# Side-chain replacements in a nanobody against a thioesterase family protein

The target was a thioesterase family protein from Gammaproteobacteria.

Target sequence: MFEFHIDPRFSETDALGHINNTVLPVWFEAARADLFRLVHPRLTRDDWPMILASIKVDFIDQIHLGGGVTIRTGIQKIGTKSFTVEQQAFQHDKLVARGEAVLVWFDYRQQTSQPIPEEVRLLLQPHLLENSPA

Starting nanobody, numbered sequentially along the chain: QVQLVESGGGLVQPGGSLRLSCAASGFTFSNYSMTWVRQAPGKGPEWIATIFLLGLPLYADSTKGRFTISRDNAKNTLYLQMTSLKPEDTALYYCARNAHTFDPMGDFDYRGPGTQVTVSS

In silico complex, binder last:
């Protein structure tokens, strides 16, 4: 799994020092960066090959200021035209949030979904999770 | 109300550098992808670079390696560092907010008035 480390900031807290749930989608998006570099290493806009179809965020426990958060990112499944990203946030080695993102392989010029290219499927397969935490 | 205000443009010689800034207000800046666009006289708008919510950049082929997009979410400010400037970089440069937070390829819903960059000997 890819790992992304983030330090919660005071501006992201409520009055009791707990991180507002609204930051989780933002943190999960940032943590997908390594996956984007894997499948699109040029990081060029003109040929950006993906569109986000949906996200789901499960808020499992409170996240506190004063402790780093590690987000682990892997692949839950690979479909014909889409793949599902699995993300897990840990603070002090405890699962505090879980995320899913469905990314669709997309041709922006034609405005249509496309099958995931075989070379991309081969890049994604090593990151498939054997068991997803539920 | 959403406001985007660019600054840092000016006259520069070929090979020179400029840093553009875009001050954002009226929305939660850290929740949006942001884009720099330029438009030369008599030409259509050209996408320069987009930056995701917390910093992953995407570049146009024409400016990759010479331009660097960045953001400071604490200051609600978007930046474009330009180096090795060429006469063909002469344009009005403006920042734009992507209409969808997770779609760097989508439409813009707001833009600023722009700042002029002129590259001339």
């Amino acid at each position: 799994m890819f790992e992304f480390h983030i330090d919660p900031r005071f501006s992201e807290t409520d009055a009791l020092g707990h991180i507002n749930n609204t930051v989780l989608p933002v943190w999960f998006e940032a943590a997908r960066a390594d996956l984007f570099r894997l499948v699109h290493p040029r990081l060029t806009r003109d040929d950006w090959p993906m569109i986000l179809a949906s996200i789901k965020v499960d808020f499992i426990d409170q996240i506190h200021l004063g402790g780093g958060v590690t987000i682990r990112t892997g692949i839950q499944k690979i479909g014909t035209k889409s793949f599902t990203v699995e993300q897990q946030a840990f603070q002090h080695d405890k699962l505090v949030a879980r995320g899913e993102a469905v990314l669709v392989w997309f041709d922006y010029r034609q405005q249509t979904s496309q099958p995931i290219p075989e070379e991309v499927r081969l890049l994604l397969q090593p990151h498939l999770l054997e068991n997803s935490p539920a | 109300q959403v406001q985007l205000v660019e600054s840092g443009g000016g006259l520069v010689q070929p090979g020179g550098s400029l840093r553009l800034s875009c001050a954002a207000s009226g929305f939660t800046f850290s929740n949006y992808s942001m884009t720099w666009v330029r438009q030369a006289p008599g030409k259509g708008p050209e996408w320069i670079a987009t930056i995701f919510l917390l910093g992953l950049p995407l570049y146009a082929d024409s400016t990759k390696g010479r331009f660097t997009i960045s953001r400071d979410n604490a200051k609600n400010t978007l930046y474009l560092q330009m180096t090795s400037l060429k006469p063909e970089d002469t344009a009005l440069y403006y920042c734009a907010r992507n209409a969808h937070t997770f779609d760097p390829m989508g439409d813009f819903d707001y833009r600023g008035p722009g700042t002029q960059v002129t590259v001339s000997s």

All structures and binding effects described here were computed, not measured.

## Thr50 to Val, Leu53 to Ile and Phe102 to Ile

In the starting binder, Thr50 in CDR2 grazed the target's Arg45, Leu53 rested on target Val26 and Glu29, and Phe102 in CDR3 lay against target Pro25, Glu29 and Leu52. With Val, Ile and Ile in their respective places, computed binding went down sharply.

No reliable arrangement of the complex emerged. All three new side chains branch close to the backbone and may have fitted poorly, but their effects could not be separated.

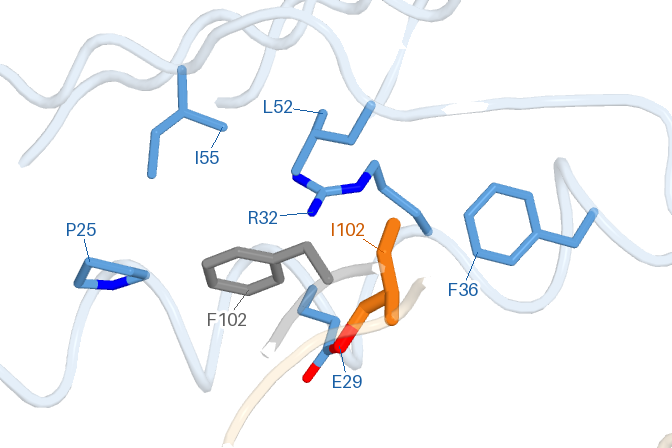
Binder Phe102 to Ile near target Pro25, Glu29 and Leu52, with the old side chain gray, the new one orange and target residues blue. Throughout, dashed lines are the polar contacts of just the one model drawn; the text goes by what most predictions agree on, which may be fewer bonds.

## Pro104 to Thr

The binder's Pro104, in CDR3, sat against the target's Trp48. Replacing it with Thr made the modelled interaction much weaker than that of the starting design.

The nanobody could no longer be placed with confidence. Proline both restrains a loop and offers a nonpolar ring to an aromatic neighbor, and threonine probably did neither job as well.

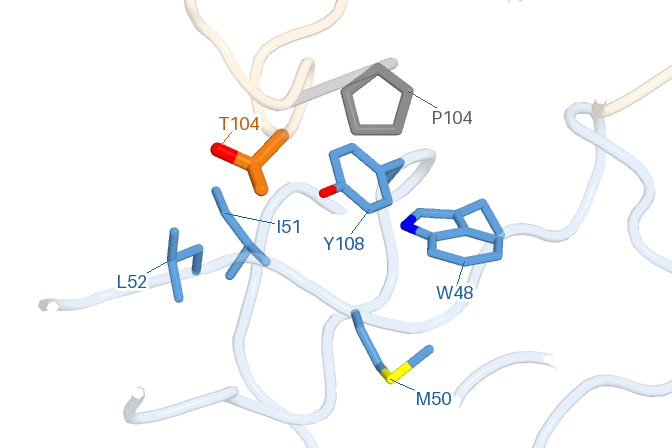
Binder Pro104 to Thr, overlaid on the earlier design's pose, near target Trp48 and Tyr108.

## Phe52 to Val

This variant put Val in place of the binder's Phe52, a CDR2 residue touching the target's Phe36 and Trp48. The result was a large drop in computed binding.

No dependable binding position was found. Valine is hydrophobic too, so the likely problem was its inability to reach the aromatic rings that phenylalanine had met.

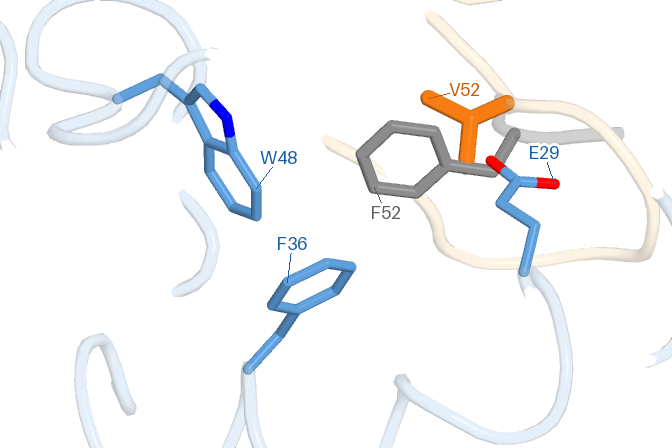
Binder Phe52 to Val beside target Glu29, Phe36 and Trp48.

## Tyr59 to Thr

Tyr59, at the end of the binder's CDR2, made backbone-to-backbone hydrogen bonds with the target's Leu43 and Arg45. When it became Thr, computed binding went up, and this variant took over as the best design so far.

Thr59 kept the same hydrogen bonds, which need no particular side chain. Threonine's preference for extended strands may have helped, but the contacts did not explain the gain.

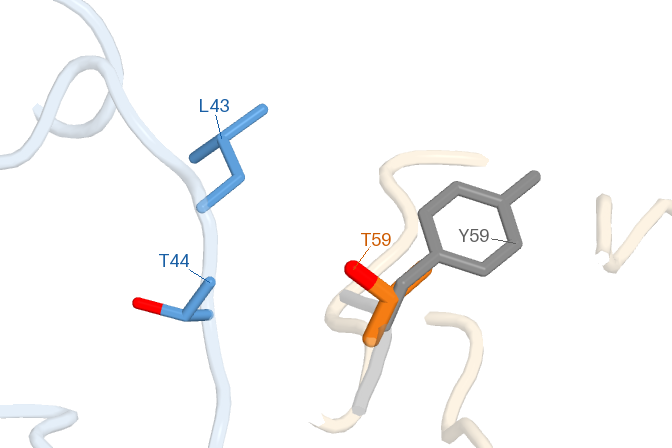
Binder Tyr59 to Thr alongside target Leu43 and Thr44.

## Phe52 to Arg, Leu56 to Pro and Phe102 to Tyr

In the Thr59 binder, Phe52 touched target Glu29, Phe36 and Trp48, while Leu56 in CDR2 met target Ala33, Phe36 and Leu43. Binder Phe102 covered target Pro25, Glu29, Leu52 and Ile55. Changing the three to Arg, Pro and Tyr greatly weakened the modelled interaction.

The geometry of the complex became uncertain. A charge, a backbone constraint and a hydroxyl had all entered largely nonpolar surroundings, and any of them could have been costly.

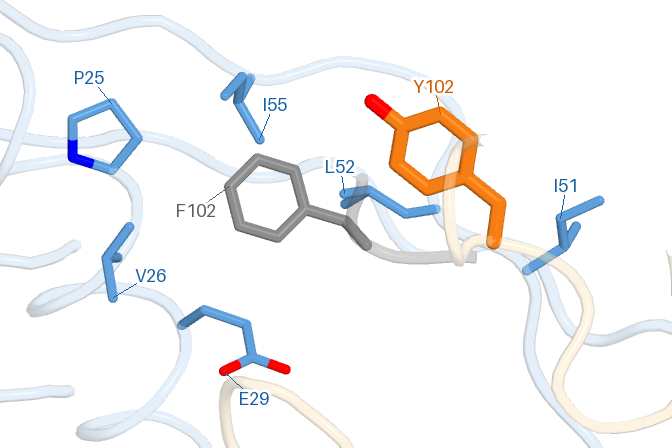
Binder Phe102 to Tyr, superimposed on the earlier design's pose, among target Pro25, Glu29, Leu52 and Ile55.

## Ser33 to Tyr, Leu54 to Phe and Thr59 to Tyr

The binder's Ser33, in CDR1, had no lasting target contact, and Leu54, in CDR2, touched target Val26 and Ala30. They became Tyr and Phe, while binder Thr59, bonded to the backbone of target Leu43 and Arg45, returned to Tyr. The modelled interaction got stronger, and all three replacements were carried forward.

Tyr33 leaned on the target's Glu29 and hydrogen-bonded to it, although binder Phe52 lost touch with that glutamate. Phe54 reached target Phe4 and Ile6 as well as Ala30, and position 59 kept its backbone bonds. The new rings at 33 and 54 plausibly supplied the gain, though neither was tested alone.

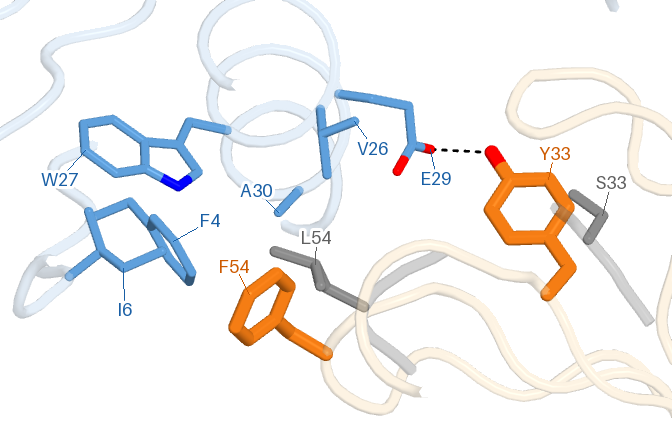
Binder Leu54 to Phe and Ser33 to Tyr with target Phe4, Ile6, Glu29 and Ala30.

## Met105 to Phe

Met105 in the binder's CDR3 nestled among the target's Arg45, Trp48 and Tyr108. With Phe there, computed binding fell far below that of the best design so far.

The prediction gave no trustworthy complex. Methionine can bend around large neighbors, whereas a broad, rigid ring probably could not fit the same space.

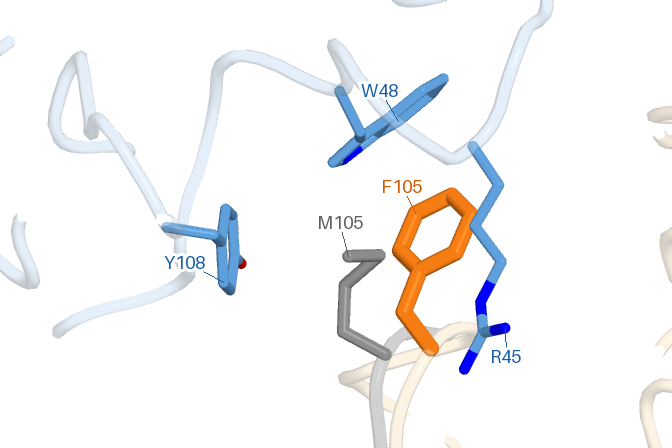
Binder Met105 to Phe among target Arg45, Trp48 and Tyr108.

## Phe54 to Ser, Leu56 to Ile and Pro104 to Thr

Binder Phe54 contacted target Phe4, Ile6 and Ala30; binder Leu56 spanned target Ala33, Phe36, Arg37 and Leu43; and binder Pro104 met target Trp48. Replacing them with Ser, Ile and Thr left the modelled interaction far weaker.

Ser54 retained only the target's Ala30, Ile56 held only its Ala33, and Thr104 had no persistent partner. Lost nonpolar packing was the likely cause, consistent with the earlier result for Thr104 alone.

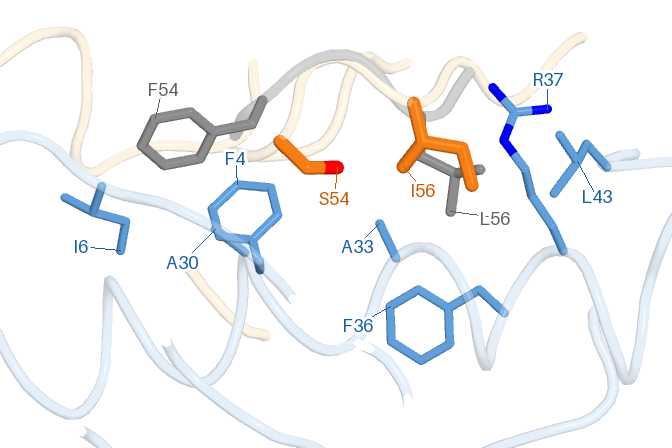
Binder Leu56 to Ile and Phe54 to Ser near target Phe4, Ile6, Ala30, Ala33 and Phe36.

## Thr28 to Glu, Leu53 to Tyr and Phe102 to Lys

Here Glu replaced the binder's Thr28, a CDR1 residue without a regular target partner. Tyr replaced Leu53, which touched target Val26 and Glu29, and Lys replaced Phe102, which covered target Pro25, Val26, Glu29 and Leu52. Computed binding went down steeply.

Tyr53 kept its predecessor's contacts and added hydrogen bonds to target Glu29 and the Val26 backbone, but Lys102 only brushed target Leu52. Elsewhere, binder Phe54 traded target Phe4 for Glu29, Ala33 and Phe36, while binder Phe52 and Leu56 lost target Phe36 and Ala33, respectively. The new hydrogen bonds apparently could not offset the missing ring and shifted packing.

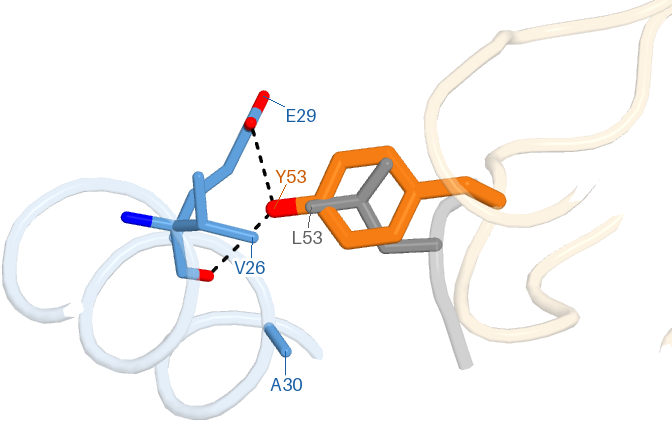
Binder Leu53 to Tyr next to target Val26, Glu29 and Ala30.

## Leu58 to Val

The binder's Leu58, in CDR2, lay against target Leu43, Arg45 and Trp48. Shortening it to Val weakened the modelled interaction, so leucine stayed.

Val58 kept those partners and added target Thr44, which binder Lys64 stopped touching. The contacts gave no clear explanation, though the shorter side chain may have filled the space less snugly.

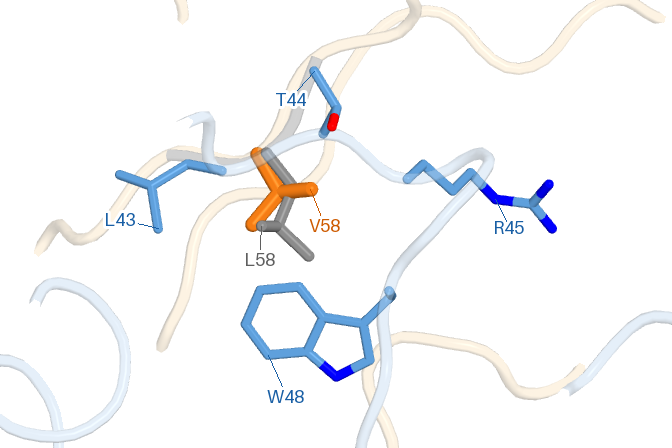
Binder Leu58 to Val against target Leu43, Thr44, Arg45 and Trp48.

## Thr28 to Asp, Tyr33 to Lys and Leu58 to Tyr

Binder Thr28 had no stable target contact, Tyr33 hydrogen-bonded to target Glu29, and Leu58 rested on target Leu43, Arg45 and Trp48. A large loss of computed binding followed their replacement with Asp, Lys and Tyr.

The binder's placement was too uncertain to read contacts from. Lysine might have paired with the target's Glu29, but any benefit was outweighed, perhaps by the loss of the ring at 33 or crowding at 58.

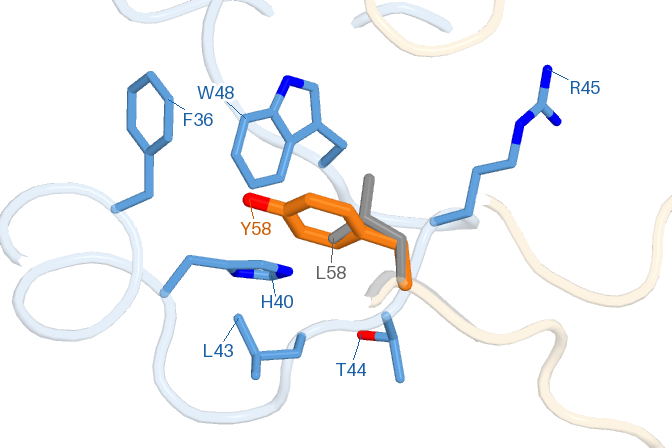
Binder Leu58 to Tyr, laid over the earlier design's pose, near target Phe36, Leu43, Arg45 and Trp48.

## Phe52 to Leu, Asp103 to Met and Met105 to Phe

This variant put Leu at binder Phe52, beside target Phe36 and Trp48, and Met at binder Asp103, a CDR3 residue with no consistent contact. It also put Phe at binder Met105, beside target Arg45, Trp48 and Tyr108. The modelled interaction became much weaker.

No convincing complex formed in the prediction. Phe105 had been damaging alone and could account for this result, leaving the other replacements hard to judge.

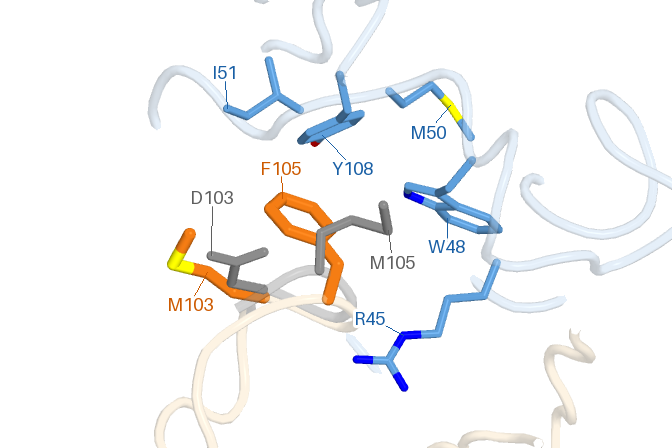
Binder Met105 to Phe and Asp103 to Met with target Arg45, Trp48, Met50, Ile51 and Tyr108.

## Phe52 to Leu, Phe54 to Tyr and Met105 to Phe

Leu and Phe again replaced binder Phe52 and Met105, both neighbors of target Trp48. This time Tyr also replaced binder Phe54, which faced target Phe4, Ile6 and Ala30. Computed binding dropped heavily.

The binding geometry was unresolved. Phe105 remained the obvious suspect, so the variant said little about whether position 54 could accept a hydroxyl.

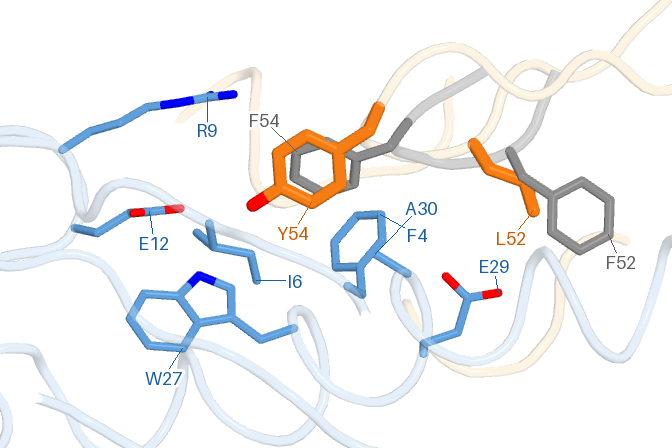
Binder Phe54 to Tyr and Phe52 to Leu near target Phe4, Ile6, Glu29 and Ala30.

## Leu53 to Ile, Tyr59 to Thr and His100 to Arg

Binder Leu53 touched target Val26 and Glu29, binder Tyr59 bonded to the backbone of target Leu43 and Arg45, and His100 in CDR3 had no sustained contact. With Ile, Thr and Arg at these positions, computed binding went up, giving a new best design so far.

Ile53 touched only the target's Val26, while binder Phe52 regained target Glu29. Thr59 preserved the backbone bonds, and Arg100 found no steady partner. Thr59 had helped alone and may have done so again, but the contacts did not settle the cause. Ile53 was tolerated here, hinting that the first variant suffered from its other replacements.

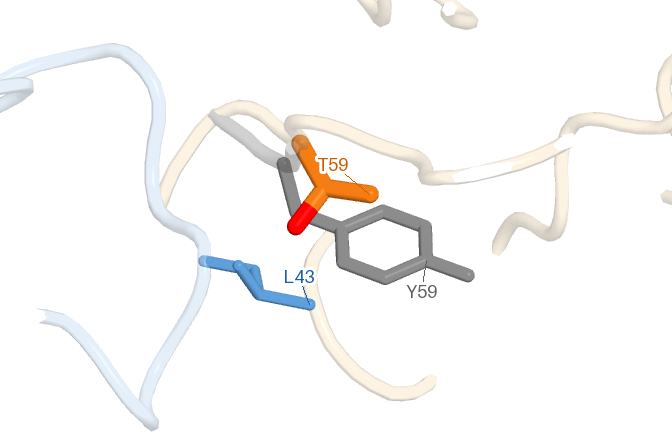
Binder Tyr59 to Thr beside target Leu43.

## Leu56 to Glu

In the updated binder, Leu56 still lay across target Ala33, Phe36, Arg37 and Leu43. Exchanging it for Glu made the modelled interaction far weaker.

The nanobody had no well-defined position on the target. Despite the nearby positive charge of target Arg37, burying a carboxylate in this mostly nonpolar patch was probably too costly.

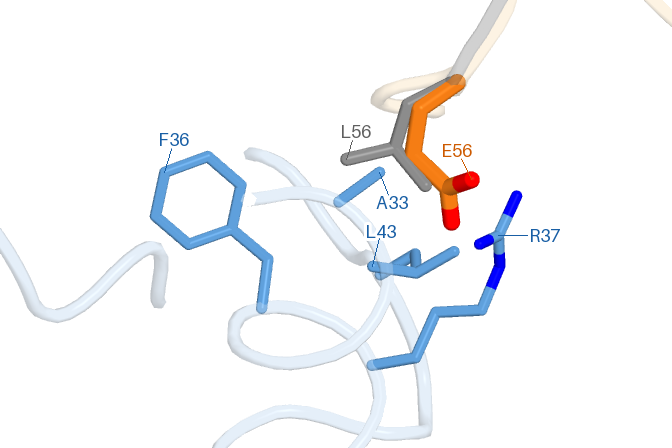
Binder Leu56 to Glu, placed on the earlier design's pose, among target Ala33, Phe36, Arg37 and Leu43.

## Ser30 to Glu, Phe102 to Lys and Met105 to Ile

Ser30 in the binder's CDR1 just reached target Arg9. Binder Phe102 covered target Pro25, Val26, Glu29 and Leu52, and binder Met105 met target Arg45, Trp48 and Tyr108. Once they became Glu, Lys and Ile, computed binding fell by a wide margin, and the variant was set aside.

No reliable interface was available to inspect. Opposite charges lay near both new charged residues, but disrupted CDR3 packing likely mattered more.

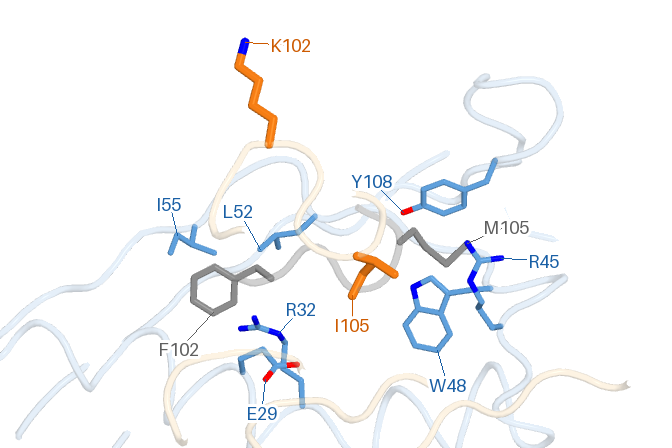
Binder Phe102 to Lys and Met105 to Ile with target Glu29, Arg45, Trp48, Leu52 and Tyr108.

## The best design and what the predictions favor

The best design overall carried Ser33 to Tyr, Leu53 to Ile, Leu54 to Phe, Tyr59 to Thr and His100 to Arg. Its modelled interaction was far stronger than the starting design's, and its interface was predicted with confidence.

Final sequence: QVQLVESGGGLVQPGGSLRLSCAASGFTFSNYYMTWVRQAPGKGPEWIATIFIFGLPLTADSTKGRFTISRDNAKNTLYLQMTSLKPEDTALYYCARNARTFDPMGDFDYRGPGTQVTVSS

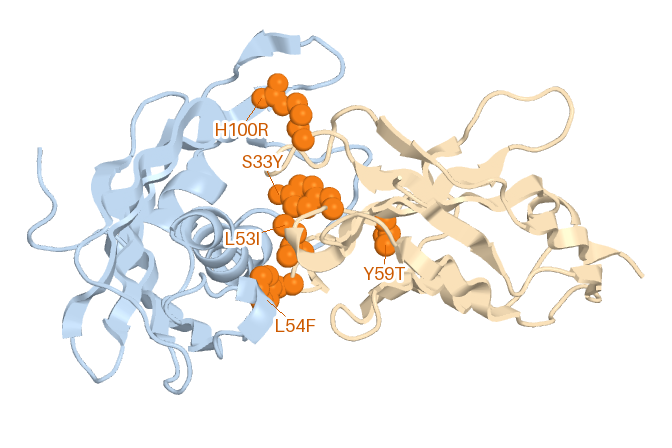
The whole final complex, with the target pale blue, the binder pale orange and side chains that differ from the start as orange spheres.

The predictions favor a closely fitted hydrophobic surface built from CDR2 and CDR3. Around the target's Trp48, that means a binder with an aromatic Phe52, a full-length Leu58, a compact Pro104 and a flexible Met105. Binder Leu56 suits the patch around target Ala33 and Phe36. Single replacements supported each of these preferences.

Combined replacements gave less direct support for binder Phe102 over target Pro25 and Leu52, binder Phe54 against target Phe4 and Ile6, and binder Tyr33 hydrogen-bonded to target Glu29. Binder position 59 pairs with the target through its backbone, with Thr favored over Tyr.

The changes to avoid, by these predictions, are shrinking the hydrophobic anchors, putting charges in their place, and setting a rigid ring at 105. Matching shape appears to matter as well as staying nonpolar, and extra hydrogen bonds are unlikely to repay the loss of a well-seated side chain.